Mutations in a nanobody directed at a barrier-to-autointegration factor-like protein

The nanobody covers a surface formed by both ends of its target, a barrier-to-autointegration factor-like protein from Araneoidea. This surface comprises the N-terminal tail, the helix and short loop that follow it, and the C-terminal helix. All structures and binding outcomes described here come from computation, and none has been measured.

Target sequence: MPKVSQKYLDFMNSPIGDKDIDSIPGINEAMSKKLVAQGYDKAWVLLGQFLVLKKNKNSFLVWMKEFCGATNYGASLCYQCLSEWCDMYI

Starting nanobody sequence: QVQLVESGGGLVQPGGSLRLSCAASGFTFSRYPMIWVRQAPGKGPEWIAYIGVRGSILRDDSTKGRFTISRDNAKNTLYLQMTSLKPEDTALYYCARFNLEKPGTLYRGPGTQVTVSS

Predicted starting complex, target first:
């Protein structure tokens, strides 16, 4: 079961703004380096990709695993956070 | 005005059970994740459980599945079912919602006291 963490609550408790990619729950250092190397250095860039995939859970999880080597746990937590953030903010 | 009002606390013996309720008003309850937090005297707040808009649940390992968060959107009510209570669970319990107008802060209720004692 995913834990309640301060990182998750901090991300949810504010607009997307200019947050760095590593502010998103589920993104570890290895994933962050791969994302940054490909221009995904800000949370809003990954949010954009999530929206391009139409918030589809399976599509986003597969993309995360292929694009930045996400674990199942990390990708799922990231998906949950972005999905719920969108429900509050857009 | 956002209002959150907790109830269901009280004095209970170790091993006992309580069900806490949080009545919400002043906002569209179903559109927000909700959180239970507890705070013992002299200690910082401790995040207990989170329930998302679509029912996703995050919880703290320290309660080891003894506490179950749920929500009833038709009644604008958040719940915390507590079982196998221990003296260490003694605290003020409150529900909370993110405050989008002041990021980094929460709307919270006044809380309901839970005291676990012989």
């Amino acid at each position: 079961m995913p834990k309640v963490s301060q990182k998750y609550l901090d991300f949810m408790n504010s607009p997307i703004g200019d947050k760095d990619i590593d502010s998103i729950p589920g993104i570890n250092e290895a994933m962050s380096k791969k994302l940054v190397a490909q221009g995904y250095d800000k949370a809003w860039v990954l949010l954009g990709q999530f929206l391009v995939l139409k918030k589809n859970k399976n599509s986003f999880l597969v993309w995360m695993k292929e694009f930045c080597g996400a674990t199942n746990y990390g990708a799922s937590l990231c998906y949950q956070c972005l999905s719920e953030w969108c429900d509050m903010y857009i | 005005q956002v209002q959150l009002v907790e109830s269901g606390g009280g004095l209970v013996q170790p091993g006992g059970s309580l069900r806490l309720s949080c009545a919400a008003s002043g906002f569209t309850f179903s559109r927000y994740p909700m959180i239970w937090v507890r705070q013992a005297p002299g200690k910082g707040p401790e995040w207990i459980a989170y329930i998302g808009v679509r029912g996703s649940i995050l919880r703290d390992d320290s309660t080891k599945g003894r506490f179950t968060i749920s929500r009833d959107n038709a009644k604008n009510t958040l719940y915390l079912q507590m079982t196998s209570l221990k003296p260490e669970d003694t605290a003020l319990y409150y529900c909370a919602r993110f405050n989008l107008e002041k990021p980094g802060t929460l709307y919270r209720g006044p809380g309901t006291q839970v005291t676990v004692s012989s």

Residues are numbered sequentially along each chain, not by an antibody scheme. Target residues are always labelled as such, and all others belong to the binder. In the starting complex, CDR2 lies against the tail and both helices, while CDR3 reaches the helices and the short loop. Pro33 of CDR1 and the framework residues Trp47 and Asp61 add further contacts. Each design is made from, and compared with, the incumbent, meaning the best design so far.

(1) L58W in CDR2 and L100M in CDR3 together make the nanobody less likely to bind, by the model. In the incumbent, Leu58 rests against target Pro2, Val4 and Tyr8, and Leu100 against target Met88 and Tyr89. The mutant has no reliable pose. A bulky indole may crowd the first site, but the two effects cannot be separated, and neither mutation is kept.

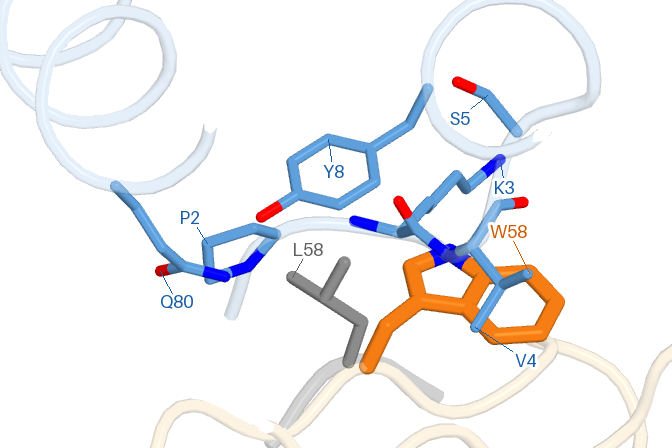
L58W laid onto the incumbent's pose near target Pro2, Val4 and Tyr8, with the old side chain gray, the new one orange and target residues blue. The close-ups each come from a single predicted structure, whose polar contacts are dashed; the text follows the consensus of the predictions, so the two can differ.

(2) With F98N and G104H, both in CDR3, the model finds binding less likely. Phe98 spans the two helices, touching target Leu9, Met12, Asn13 and Met88, while Gly104 forms a main-chain hydrogen bond with target Asn13. The new contacts are uncertain. A small polar amide is plausibly a poor cover for this largely hydrophobic patch, and histidine may also disturb the loop. The incumbent stands.

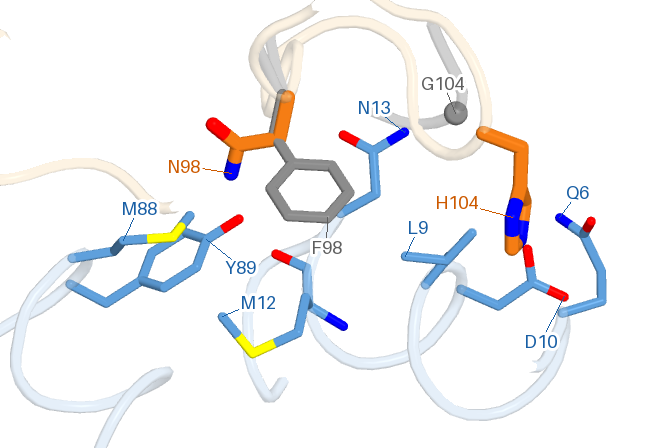
F98N and G104H laid onto the incumbent's pose, with target Leu9, Met12, Asn13 and Met88.

(3) The CDR2 mutation I57L leaves the design about as likely to bind, by the model. Ile57 only grazes target Met1 and Pro2, whereas leucine settles against target Met1. Elsewhere, Trp47 loses its hydrogen bond to target Gln6. The gain and loss may offset each other, and Ile57 is retained.

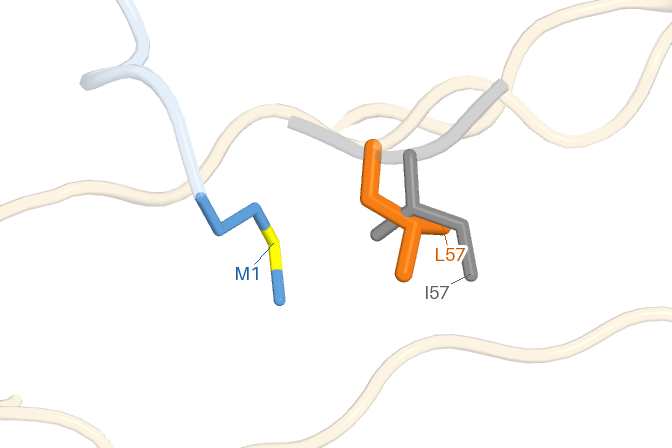
I57L beside target Met1.

(4) L58D lowers the predicted likelihood of binding and is dropped. The leucine sits among target Pro2, Val4 and Tyr8, and the aspartate design cannot be placed with confidence. Burying a carboxylate among these nonpolar groups would strip away its water without supplying a countercharge, which probably explains the result.

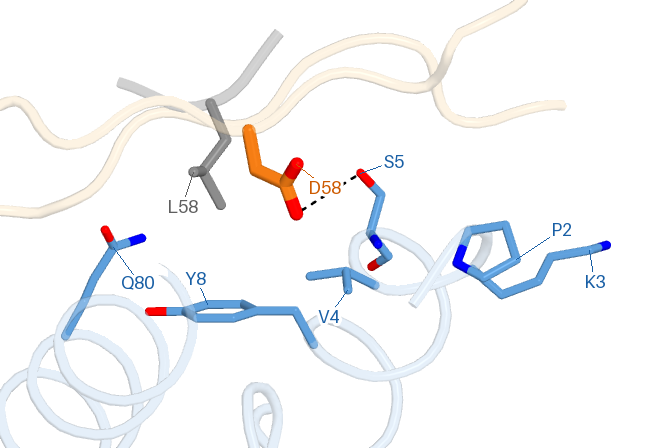
L58D with target Pro2, Val4 and Tyr8.

(5) By the model, a design carrying G104T is less likely to bind. Gly104 bonds to target Asn13 backbone to backbone, and no dependable pose emerges with threonine. Although threonine has the same main-chain groups, its branched side chain may prevent the conformation or close approach that the bond needs. Glycine stays.

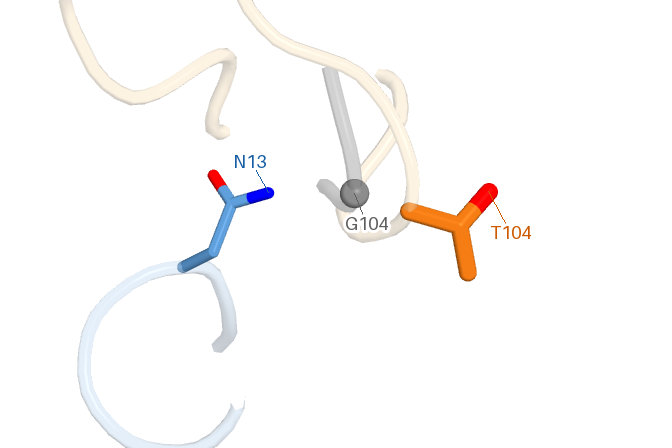
G104T beside target Asn13.

(6) Pairing N99T with P103Y in CDR3 makes binding less likely in the model. Asn99 has only marginal contact with target Asn13, but Pro103 lies against target Ser14 and Pro15. The mutant's placement is unresolved. Losing the compact, rigid proline is a plausible cause, though Asn99 could also help shape the loop. Both mutations are discarded.

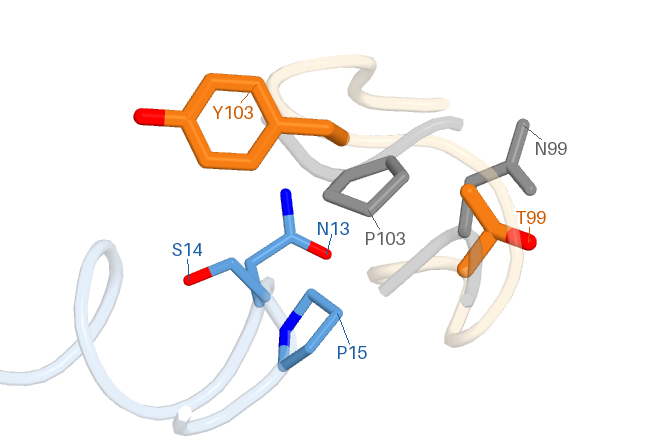
P103Y and N99T with target Asn13, Ser14 and Pro15.

(7) R31I in CDR1 and P103S in CDR3 give a design that the model rates less likely to bind. Arg31 has no persistent target contact, so the direct contacts at stake are those of Pro103 with target Ser14 and Pro15. Serine would offer less nonpolar surface and a looser backbone, but without a trustworthy pose or a single mutant this remains an inference. The incumbent is unchanged.

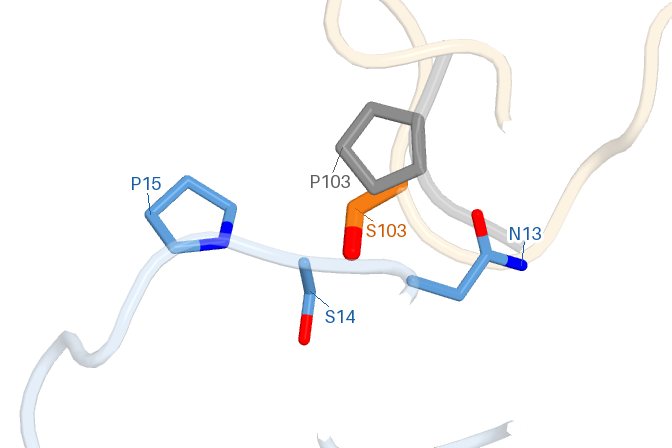
P103S with target Asn13, Ser14 and Pro15.

(8) After R54Y in CDR2, binding is predicted to be less likely. Arg54 forms a salt bridge with target Asp87 on the C-terminal helix. The mutant has no well-defined position on the target, and a neutral phenol cannot reproduce that charge pair, which suggests that the positive charge matters. Arginine is retained.

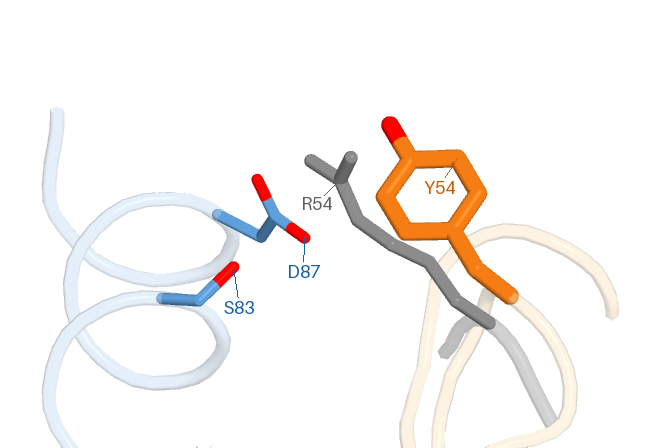
R54Y with target Ser83 and Asp87.

(9) V53R and R59W, both in CDR2, make the nanobody more likely to bind, by the model. Val53 only brushes target Glu84 and Asp87, whereas Arg53 lies against target Asp87, bringing positive charge to an acidic patch, although no salt bridge is seen. Arg59 skims target Met1 through Val4, while Trp59 rests on target Met1 and forms a main-chain hydrogen bond with target Val4. Either change could account for the gain, and this design becomes the incumbent.

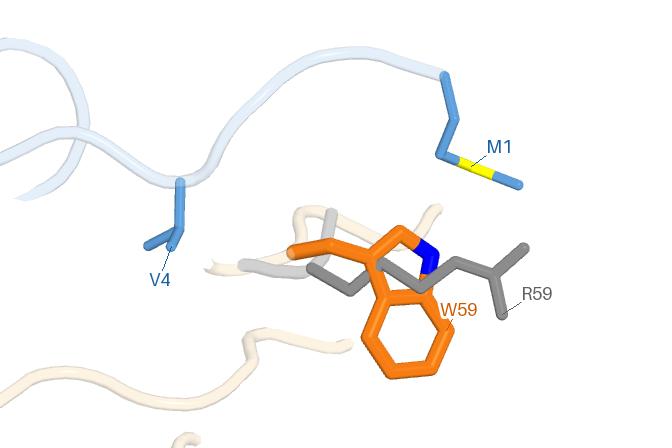
R59W with target Met1 and Val4.

(10) Adding P103L and T105Q in CDR3 reduces the modelled likelihood of binding. Pro103 contacts target Ser14 and Pro15, and Thr105 makes a backbone hydrogen bond to target Asn13. No reliable pose shows what replaces these contacts. Two longer side chains may fit poorly where the loop runs close to the target, and neither is carried forward.

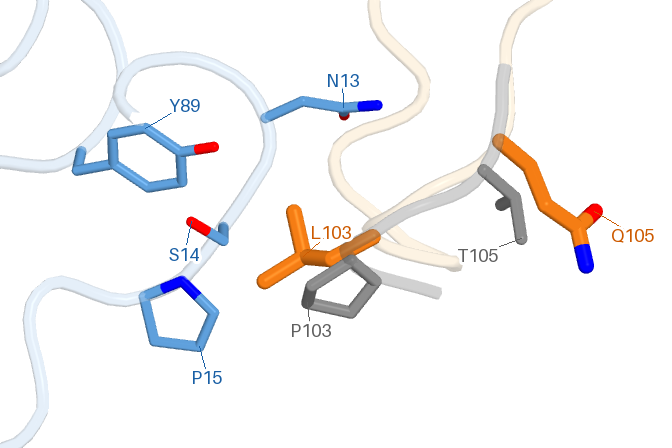
P103L and T105Q with target Asn13, Ser14, Pro15 and Tyr89.

(11) The CDR2 pair Y50F and R54Y is far less likely to bind, by the model. Tyr50 touches target Tyr8, Leu9 and Glu84 and hydrogen-bonds to that glutamate, while Arg54 pairs with target Asp87. The mutant cannot be confidently positioned, but it lacks both the hydroxyl and the charge that serve these acidic residues. R54Y is already unfavorable alone in design 8, so this pair does not establish the share due to Y50F. The incumbent remains.

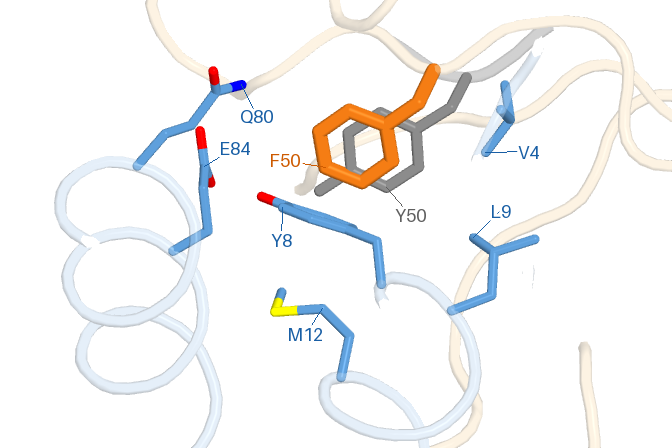
Y50F with target Tyr8, Leu9 and Glu84.

(12) With P103L and T105I, the model makes binding far less likely, and both are rejected. The contacts at risk are again those of Pro103 with target Ser14 and Pro15 and of Thr105 with target Asn13, and the new geometry is uncertain. Sharing P103L with design 10 casts suspicion on the loss of proline, though the larger drop suggests that position 105 matters too.

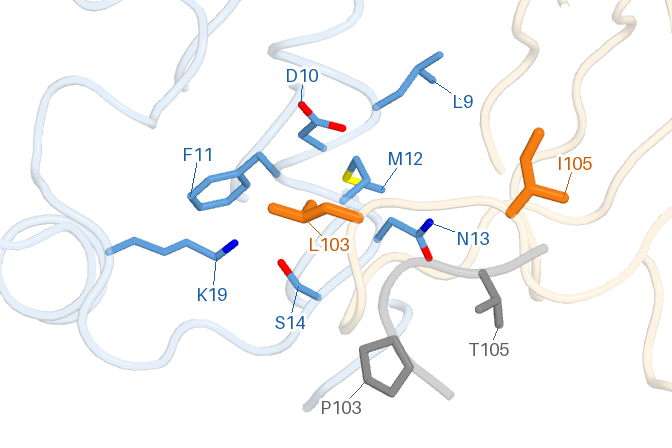
P103L and T105I laid onto the incumbent's pose, with target Met12, Asn13 and Ser14.

(13) Y50V combined with W59D leaves the design far less likely to bind, according to the model. No convincing pose is found. Valine has neither the reach of Tyr50 toward target Tyr8 and Leu9 nor its hydroxyl for target Glu84. Aspartate could in principle keep the main-chain bond to target Val4, but lacks the broad ring that Trp59 sets against target Met1. Both aromatic residues are kept.

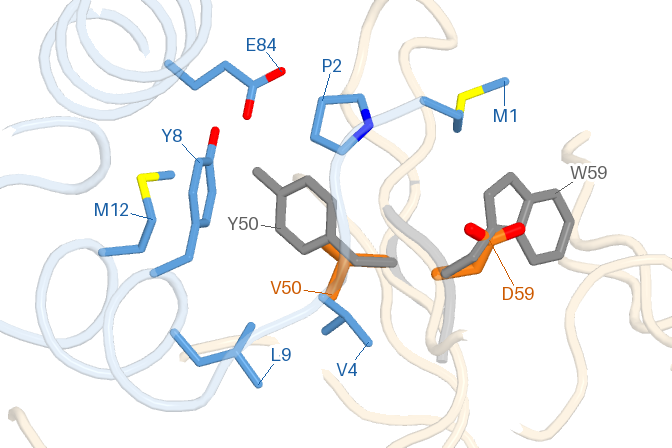
Y50V and W59D laid onto the incumbent's pose, with target Met1, Val4, Tyr8, Leu9 and Glu84.

(14) For F98H with P103A, binding is computed to be far less likely. Histidine keeps a ring where Phe98 meets target Leu9, Met12, Asn13 and Met88, but it is smaller and more polar. Alanine removes the proline ring that faces target Ser14 and Pro15. With the mutant's placement undetermined, either loss or both may be responsible, and the incumbent holds.

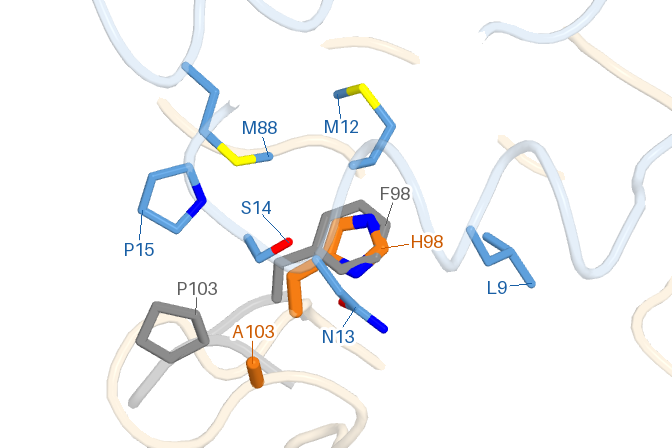
F98H and P103A with target Leu9, Met12, Ser14, Pro15 and Met88.

(15) S56Y in CDR2 and T105S in CDR3 yield a design that the model considers more likely to bind. Ser56 touches target Gln80 and hydrogen-bonds to target Glu84. Tyr56 gives up that bond but stays against target Gln80, and Ser105 preserves the backbone bond to target Asn13. The aromatic ring may cover the helix better, or the smaller serine may ease the fit of CDR3. Both mutations pass into the new incumbent.

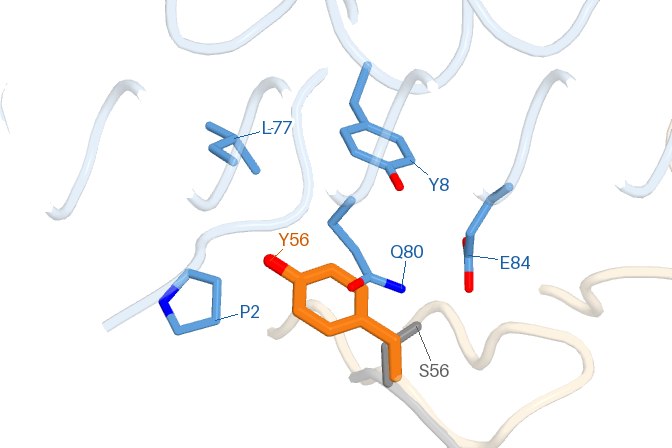
S56Y with target Leu77, Gln80 and Glu84.

(16) Introducing Y56I and I57L makes binding far less likely, by the model. Ile56 loses the tyrosine's contact with target Gln80 and merely grazes target Met1, while position 57 remains in slight contact with target Pro2. Trp47 also loses its packing and hydrogen bond with target Gln6, and Trp59 loses a main-chain bond with target Pro2. Since I57L is roughly neutral in design 3, Y56I is the likelier cause, although the backgrounds differ. Neither is adopted.

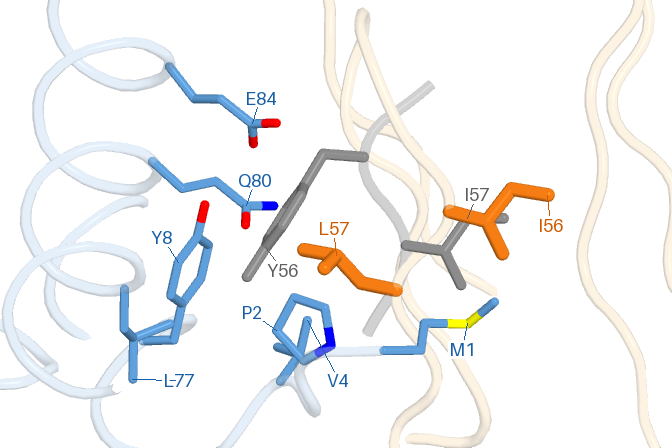
Y56I and I57L with target Met1, Pro2, Gln80 and Glu84.

(17) The single CDR3 mutation L106F makes the design more likely to bind in the model. Leucine and phenylalanine alike make only glancing contact with target Asn13, so the contacts do not explain the gain. An effect on how the loop sits against the nanobody is possible but unproven. This design becomes the incumbent.

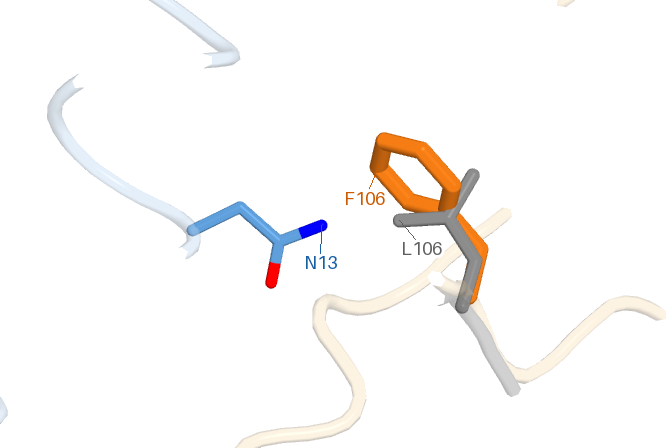
L106F beside target Asn13.

(18) On its own, Y50F leaves the nanobody far less likely to bind, by the model. Phe50 still lies against target Tyr8 and Leu9, but both the hydrogen bond and the packing with target Glu84 disappear. Tyr56, which also touches that glutamate in the incumbent, loses the contact as well. Because only a hydroxyl is removed, the result suggests that its bond organizes this part of the interface. Tyr50 is retained.

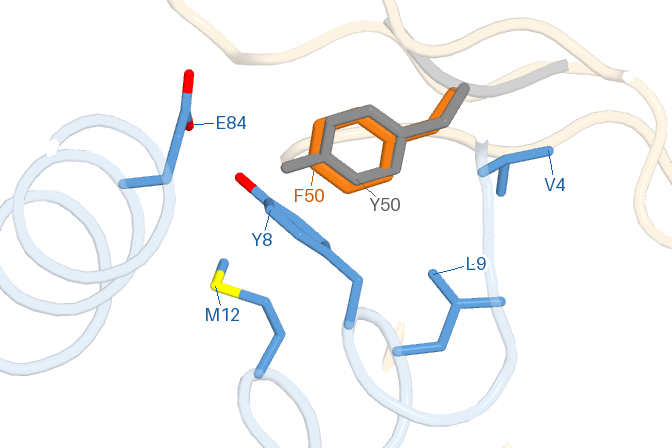
Y50F with target Val4, Tyr8, Leu9, Met12 and Glu84.

The best design overall is design 17, which carries V53R, S56Y, R59W, T105S and L106F. By the model it is far more likely to bind than the starting nanobody, and its interface is predicted with moderate confidence.

Final nanobody sequence: QVQLVESGGGLVQPGGSLRLSCAASGFTFSRYPMIWVRQAPGKGPEWIAYIGRRGYILWDDSTKGRFTISRDNAKNTLYLQMTSLKPEDTALYYCARFNLEKPGSFYRGPGTQVTVSS

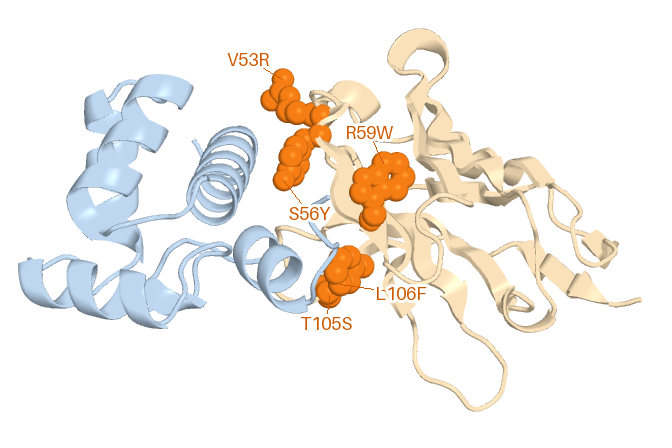
The whole final complex, with the target pale blue, the binder pale orange and side chains that differ from the start as orange spheres.

On the target's C-terminal helix, the predictions favor polar partners for the acidic residues: a tyrosine at position 50, whose hydroxyl bonds to target Glu84, and an arginine at 54 opposite target Asp87. Single mutations support both. Arg53 beside target Asp87 and Tyr56 against target Gln80 and Glu84 also appear favorable, though each arrives with a second mutation. Along the tail, the preferred design has a medium-sized nonpolar leucine at 58 and a tryptophan at 59 that covers target Met1 while its backbone bonds to target Pro2 and Val4.

In CDR3, the predictions favor glycine at 104 for the main-chain bond to target Asn13 and, for unclear reasons, phenylalanine at 106. Paired mutations give weaker support to hydrophobic Phe98 and Leu100 around target Met88, proline at 103 against the short loop, and a small residue at 105. Pro33, Ile35, Trp47 and Asp61 also contact the target but are untested. The changes to avoid, on these predictions, are removing the partners of target Glu84 and Asp87, putting charged or polar groups on the nonpolar patches, and replacing the proline or glycine that lie beside target Asn13 through Pro15.